# Designing a minibinder against a TetR-family transcriptional regulator

The target was a TetR-family transcriptional regulator from Hyphomicrobiales.

Target sequence: MTVQIDTRTRILQAASITFVENGLQSSMATIADKARVAMGSLYHFFPSKEGLILEVCRQIAVTMEHVVVANIDPALPYEERVERYVRAYIEMIWSDATLAALYDYLTNTPAISRVEMLEIFRTVTEHSVAVFKRSDVEEAEAPLSAQLTGSFIRGAIRNTLKRHRATQQPLTEVHVNRIVDMCLRALTV

Starting minibinder: MKEYTDEELLEELAKIAKKAGVKDPEKVIKYLASGQAAGLLNLLMKYVENGDEEKAEKVFERFR

Predicted structure:
């Protein structure tokens, strides 16, 4: 195989790590050094730090699309859609601590335009809404919108896994199954 | 745990993609390595490093 990791990919990976470790105030020089690229090469691919930050955010959305939502047939029963979503979301958040920290950080920072954030996550949000839309009630009559329901579930999972990661204990199948059960019970009452 | 070079990781991912039924594994790996899906590539590389081939294979099923 002749494929190599492109310079652009190395910059995005380095930026992701740097933003988690040092925050969005990190210099482009620090990012270039971690990526092992010249400053001229960095600016060729990302003329501004703002553009680099937005692209790091877009990479989170792309990952969620492929890993979490793309394997869920909206025609499945509600409980089955939700279980598949929750298991995939747990797996994504637990498997990549850098991604988990970035997602938590970037979705809560005022440094990114609200308009740009909504556009970056538009497709993922639409597919997530399809997962959490109840089969037994019209969306307008649901006690909580599908969008807010998804936000509730994702927030609970992220915070729980953040706390568990701090203990430096493994995440076991028993832990995963318990979280899934708690999510399902919360949503099907 | 085996330590991998980036080249070795991409080679392992291509093998997993082929096993998952991807018709053109090199095209998919090129897409992943191009900066269009850097976050997804990072996740897949972690799966290989951790011996989680089944998890990587499930992701590649989307590229059939």
């Amino acid at each position: 195989m002749t494929v190599q990791i492109d310079t652009r990919t190395r910059i995005l990976q380095a930026a992701s790590i740097t933003f988690v470790e040092n925050g969005l105030q990190s210099s482009m020089a620090t990012i270039a050094d971690k990526a092992r690229v010249a400053m001229g090469s960095l600016y060729h691919f990302f003329p501004s730090k703002e553009g680099l930050i937005l692209e790091v955010c877009r990479q989170i959305a792309v990952t969620m699309e492929h890993v979490v939502v793309a394997n869920i047939d909206p025609a499945l029963p509600y409980e089955e859609r939700v279980e598949r979503y929750v298991r995939a979301y747990i797996e994504m958040i637990w498997s990549d601590a850098t991604l988990a920290a970035l997602y938590d950080y970037l979705t809560n920072t005022p440094a990114i335009s609200r308009v740009e954030m909504l556009e970056i996550f538009r497709t993922v949000t639409e597919h997530s809404v399809a997962v959490f839309k109840r089969s037994d009630v019209e969306e307008a009559e649901a006690p909580l919108s599908a969008q807010l329901t998804g936000s509730f579930i994702r927030g609970a999972i992220r915070n729980t896994l953040k706390r568990h990661r701090a203990t430096q204990q493994p995440l076991t199948e028993v832990h995963v199954n318990r979280i899934v059960d708690m999510c399902l019970r919360a949503l099907t009452v | 745990m085996k330590e991998y070079t980036d080249e070795e990781l991409l080679e392992e991912l291509a093998k997993i993609a082929k096993k998952a039924g991807v018709k053109d594994p090199e095209k998919v790996i090129k897409y992943l390595a191009s900066g269009q899906a850097a976050g997804l590539l990072n996740l897949l590389m972690k799966y290989v490093e951790n011996g989680d081939e089944e998890k990587a294979e499930k992701v590649f099923e989307r590229f059939r």

All structures and binding outcomes here were predicted by computer, not measured in an experiment.

## Step 1: Q36→K

With Q36→K, the binder appeared in the prediction to hold the target about as tightly as before. In the loop between binder helices 2 and 3, the glutamine had made a backbone hydrogen bond with the target's Q59, whereas the lysine only grazed target R8, Q59 and V62. Both side chains are long and polar, and neither seemed to contribute much. The starting design remained the parent, the design on which the next change was made.

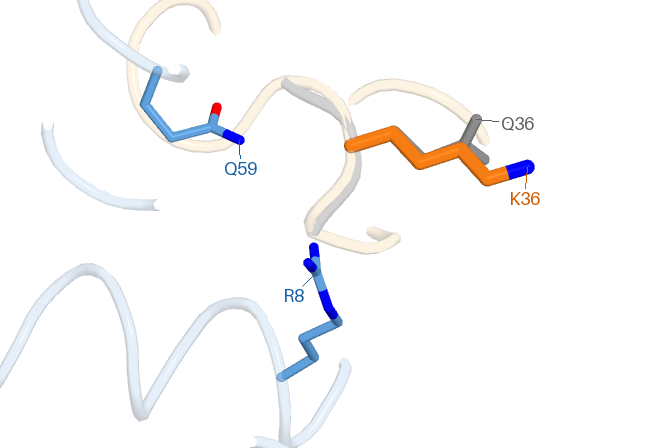
Q36→K beside target R8 and Q59, with the old side chain in gray, the new one in orange and target residues in blue. Dashes in these pictures mark polar contacts in a single prediction; only those that persist from model to model count as bonds in the text.

## Step 2: Y47→Q

With Y47→Q, the binder likely ranked alongside the parent in predicted binding. The tyrosine, on helix 3, had hydrogen-bonded to target E91 and rested against E91 and S95, which the smaller glutamine hardly reached. Elsewhere, binder L43 gained contact with target T63, and binder R62 a hydrogen bond to target H66. Either the ring was dispensable or these gains offset its loss. The change was not kept.

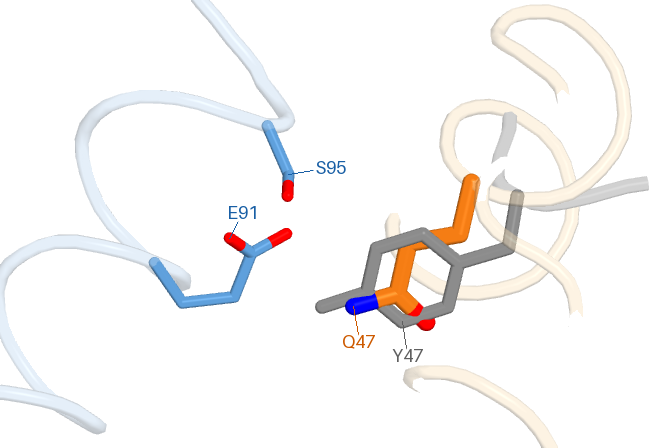
Y47→Q with target E91 and S95.

## Step 3: Y31→S, A38→L, L41→V and L43→R

Given Y31→S, A38→L, L41→V and L43→R, predicted binding dropped sharply, and the binder could not be placed reliably. In the parent, Y31 on helix 2 had only brushed target V62 and H66. On helix 3, A38 had nestled against target T9, L12 and Q59, L41 against I5, and L43 against V67 and S95. Leucine may have been too big for the alanine's niche, and arginine put a charge beside a nonpolar valine, but the effects could not be separated. The variant was discarded.

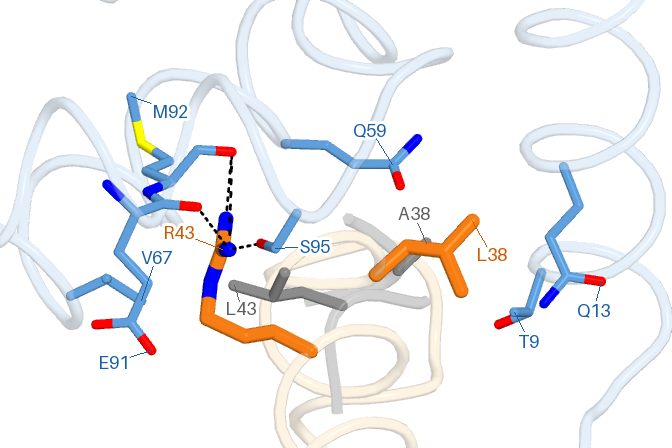
L43→R and A38→L among target T9, Q13, Q59, V67, E91, M92 and S95.

## Step 4: L40→Q

On this prediction, L40→Q would make binding much weaker, and no dependable pose emerged. The leucine, early in helix 3, had lain against target H66 and made a backbone hydrogen bond with target T63. Glutamine is of similar size and offers the same backbone, so the likely problem was polarity: a buried amide gives up water and needs partners in return. The parent kept its leucine.

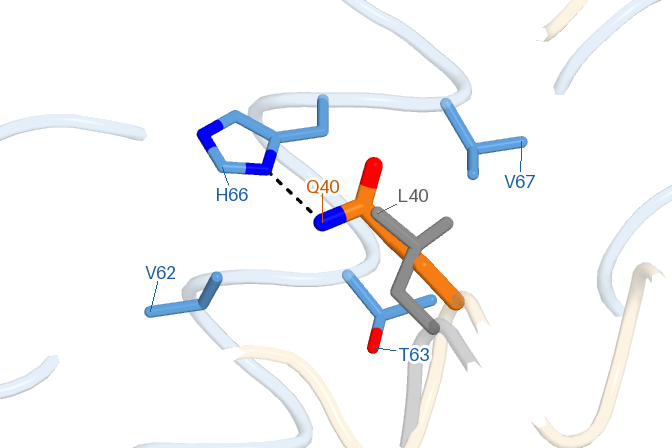
L40→Q near target V62, T63, H66 and V67.

## Step 5: L10→F

The likely effect of L10→F was weaker binding in the model. On helix 1, both residues lay against the target's N-terminal V3, Q4 and I5. Binder K30 lost touch with target V3, while binder D6 and Y31 gained hydrogen bonds to the target's I5 backbone and H66, and binder V59 reached target V67. These contacts did not explain the decline, though a rigid ring may have fitted less comfortably than leucine. The change was dropped.

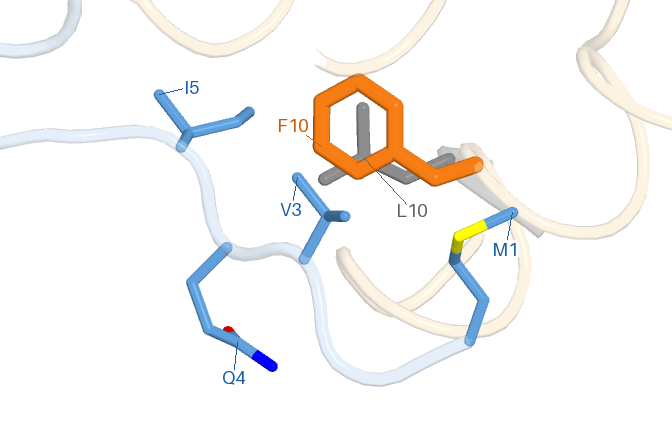
L10→F beside target M1, V3, Q4 and I5.

## Step 6: N42→T

With N42→T, the modelled binder appeared to grip the target more tightly. This helix 3 position switched partners: asparagine had hydrogen-bonded to target D96, whereas threonine bonded to target Q13. Threonine holds its hydroxyl close to the backbone with little freedom to move, which plausibly suited a short bond to that glutamine. This design became the parent.

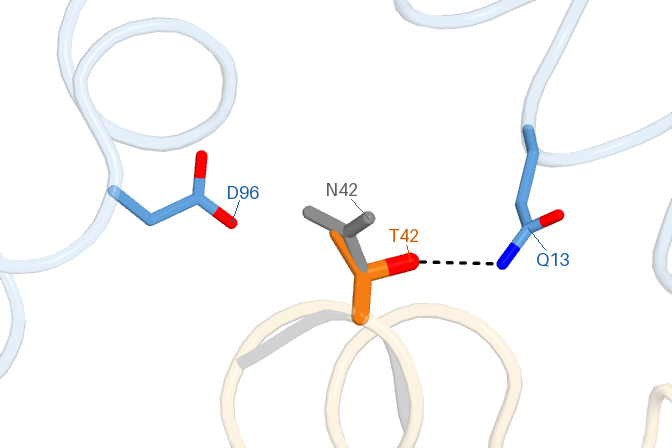
N42→T with target Q13 and D96.

## Step 7: E11→W, I29→S, L41→F and T42→L

With E11→W, I29→S, L41→F and T42→L, the binder likely ranked far below the parent in predicted binding, and its position became uncertain. E11 on helix 1 had touched target M1, I29 on helix 2 had covered M1 and V3, and L41 had met I5. The set thus reshaped the surface holding the target's N-terminus while removing the hydroxyl that bonded to target Q13. Either could have been costly, and none of the changes was retained.

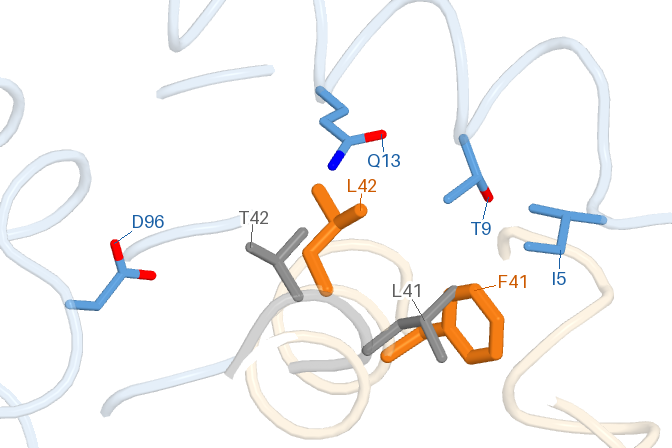
L41→F and T42→L near target I5, T9, Q13 and D96.

## Step 8: Q36→N, G39→P, T42→S and F63→Y

Computed binding fell given Q36→N, G39→P, T42→S and F63→Y. Locally, the changes looked reasonable. N36 made a backbone hydrogen bond with target Q59, where the parent's glutamine now only skimmed the surface. S42 kept the bond to target Q13, and Y63 on helix 4 added one to target H66.

Proline, however, has no backbone NH, and P39 leaned on target Q59 and I60 without the glycine's hydrogen bond to Q59. Binder I29 and A38 also lost contact with target V3 and T9, respectively, and binder K55 lost its salt bridge to target E91. New contacts from binder L40 and K58 to target T63 and N71 evidently did not compensate. Proline was a reasonable suspect but was never tested alone. The parent stood.

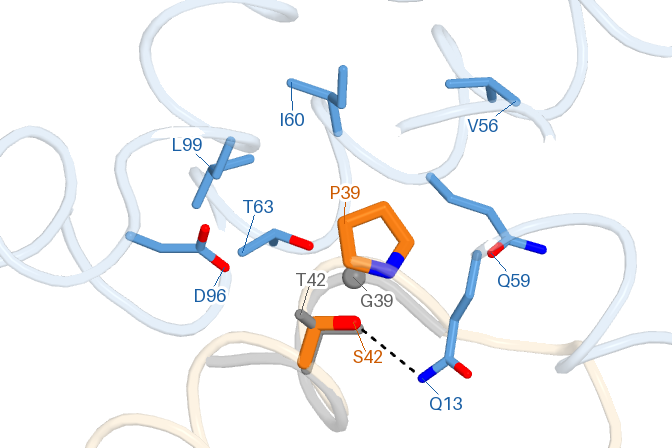
G39→P and T42→S among target Q13, V56, Q59, I60, T63, D96 and L99.

## Step 9: A33→Q

On this prediction, A33→Q would weaken binding. The alanine, at the end of helix 2, had made a main-chain-to-main-chain hydrogen bond with target D6 and a backbone bond with target T9. Glutamine kept the T9 bond and reached the backbone of target Q4, but the pairing with D6 disappeared. Binder A14 and I29 also let go of target M1, and I29 of V3. The longer side chain probably displaced the target's N-terminal segment, and alanine was retained.

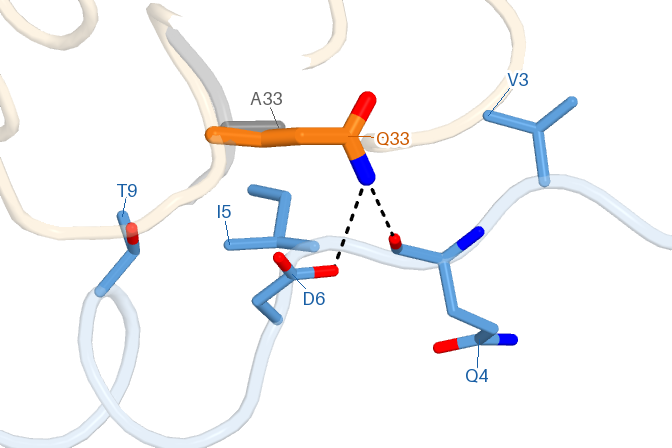
A33→Q beside target V3, Q4, I5, D6 and T9.

## Step 10: K46→M

The predicted effect of K46→M was that binding weakened. Both side chains lay against target D96 from helix 3, and binder Y47 even regained a hydrogen bond to target E91. With no contact lost, the likeliest explanation was electrostatic: methionine matches lysine's long reach but offers no positive charge to the aspartate. The lysine stayed.

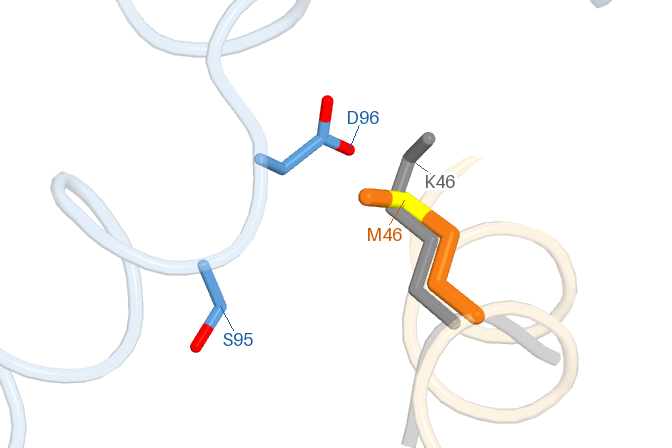
K46→M with target S95 and D96.

## Step 11: Q36→L, T42→H, K46→H and R62→W

With Q36→L, T42→H, K46→H and R62→W, the binder appeared to bind far less tightly in the prediction, which gave no trustworthy complex. Histidines replaced both the threonine bonded to target Q13 and the lysine beside target D96. Hydrophobic residues replaced the lightly engaged Q36 and the helix 4 arginine that touched target A70. The loss at 46 echoed step 10, but no single cause could be assigned. The parent was unchanged.

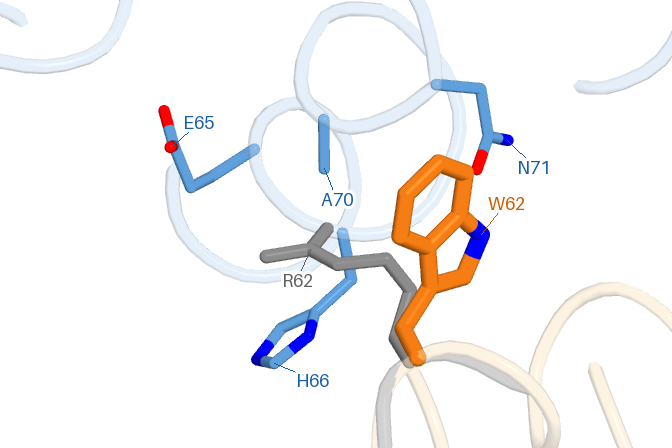
R62→W near target E65, H66, A70 and N71, with the variant laid onto the earlier design's pose.

## Step 12: Q36→K, M45→Q, Y47→Q and R62→E

With Q36→K, M45→Q, Y47→Q and R62→E, the binder likely ranked above the parent in predicted binding. Where the arginine had touched only target A70, E62 hydrogen-bonded to H66 and lay against A70 and N71. K36 made a backbone bond with target Q59. Q45, on helix 3, gave up the methionine's contact with target I5 and sat loosely near Q13, while Q47 largely withdrew from target E91 and S95.

Elsewhere, binder Y31 bonded to target H66, binder A33 met target I5, and binder K46 formed a salt bridge with target D96. Binder A14, I29 and A33 lost their respective links to target M1, V3 and T9.

Q36→K and Y47→Q had each been neutral in the starting design, which hinted at position 45, position 62 or the combination. Glutamate is a plausible partner for histidine, but its contribution was not isolated. All four changes passed into the new parent.

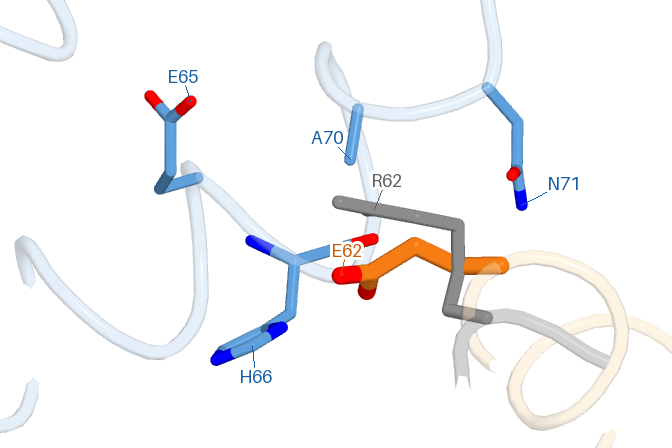
R62→E with target E65, H66, A70 and N71.

## Step 13: F63→H

Given F63→H, predicted binding dropped steeply. The histidine still lay against target H66 and even bonded to its backbone. However, binder Y31 no longer nestled against H66, binder E62 lost its hydrogen bond to it, and binder A33 left target I5. The larger, less polar phenyl ring probably supported the whole cluster around H66, which a new hydrogen bond could not replace. Phenylalanine was kept.

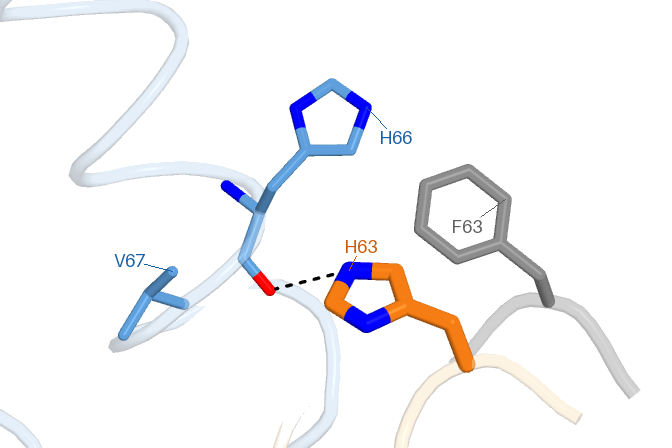
F63→H beside target H66 and V67.

## Step 14: A14→E

On this prediction, A14→E would leave binding about the same. The alanine on helix 1 had scarcely reached target M1, and the longer glutamate made fuller contact. Chain termini are often mobile, so touching this one may have been worth little. The change was not adopted.

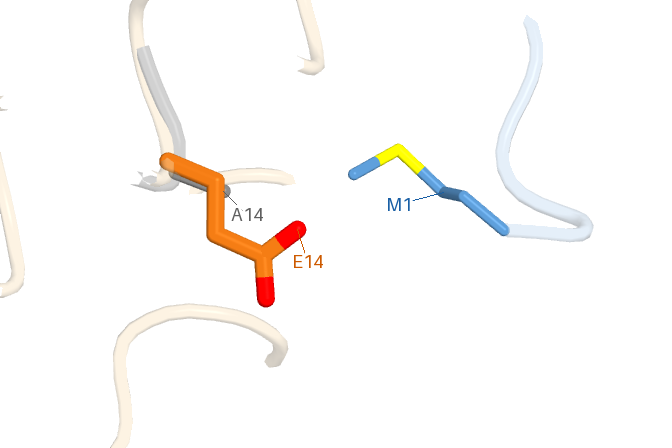
A14→E with target M1.

## Step 15: L10→V, A33→T, L40→D and E62→D

The likely effect of L10→V, A33→T, L40→D and E62→D was much weaker binding in the model, with no reliable placement. Valine shortened the side chain that had met target V3, Q4 and I5, and threonine added bulk beside target I5 and D6. Aspartates replaced the leucine and glutamate that had engaged target H66. After step 4, a charge at position 40 looked especially unfavorable, although any of the changes could have contributed. The set was discarded.

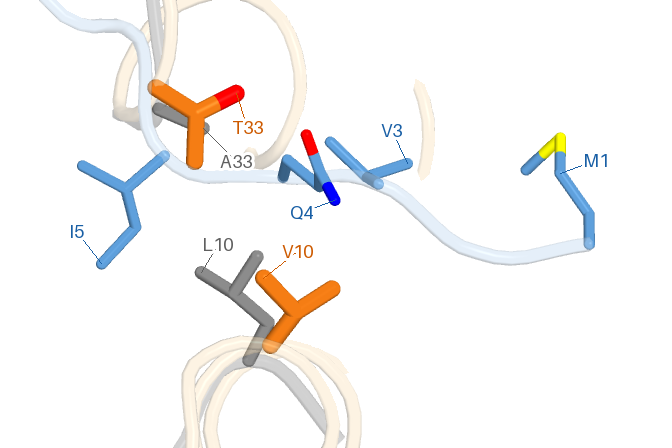
A33→T and L10→V near target M1, V3, Q4 and I5.

## Step 16: L10→F, K30→Y, L41→H and K55→Q

With L10→F, K30→Y, L41→H and K55→Q, the binder appeared far weaker in the prediction and found no convincing pose. L10→F had already been unfavorable alone. Here it came with a tyrosine on helix 2, where lysine had just brushed target V3, and a polar ring where L41 had met target I5. On helix 4, glutamine removed the charge needed for the salt bridge to target E91. The individual costs were unresolved, and the parent was retained.

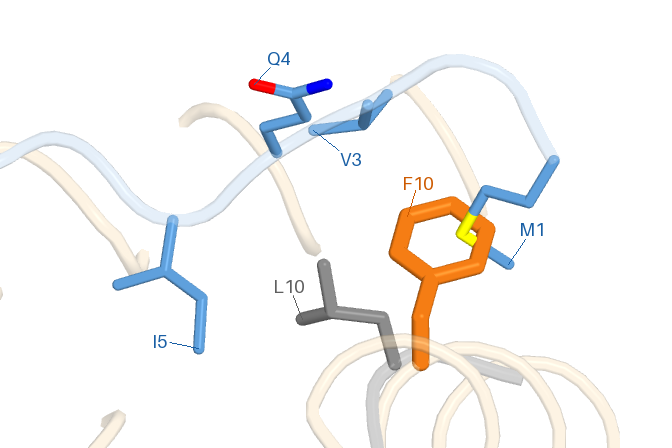
L10→F near target M1, V3, Q4 and I5, with the variant laid onto the earlier design's pose.

## The final design

The best design was that of step 12, carrying Q36→K, N42→T, M45→Q, Y47→Q and R62→E. It was predicted to bind far better than the start, with a confidently modelled interface.

Final sequence: MKEYTDEELLEELAKIAKKAGVKDPEKVIKYLASGKAAGLLTLLQKQVENGDEEKAEKVFEEFR

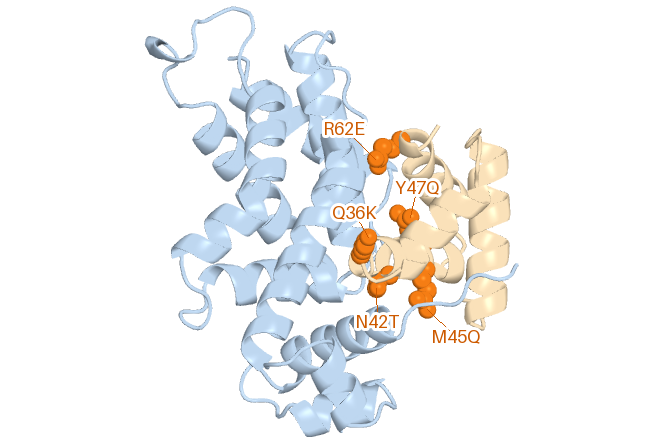
The final complex, with the target in pale blue, the binder in pale orange and side chains that differ from the start as orange spheres.

## What this target wants from a binder

The predictions favored a hydrophobic setting for target H66, with leucine at binder position 40 and phenylalanine at 63, flanked by hydrogen bonds from binder Y31 and E62. Glutamine at 40 and histidine at 63 were the most damaging single changes.

At the target's N-terminus, they favored leucine at binder position 10 and a small alanine at 33, whose backbone paired with target D6. Binder G35, A38 and G39 lay close to target R8, T9 and Q59, largely through backbone bonds, and binder I29, L41 and L43 supplied nonpolar contacts. These six looked worth preserving, though none was changed alone.

Among polar contacts, the predictions favored threonine at binder position 42 for target Q13 and lysine at 46 for target D96. Binder K55 paired with target E91, with less direct evidence of its worth. Positions 14, 36 and 47 tolerated the polar replacements tried singly. The changes to avoid were added polarity at 40 or 63, extra bulk at 10 or 33, and loss of the charge at 46, even when a new hydrogen bond came with them.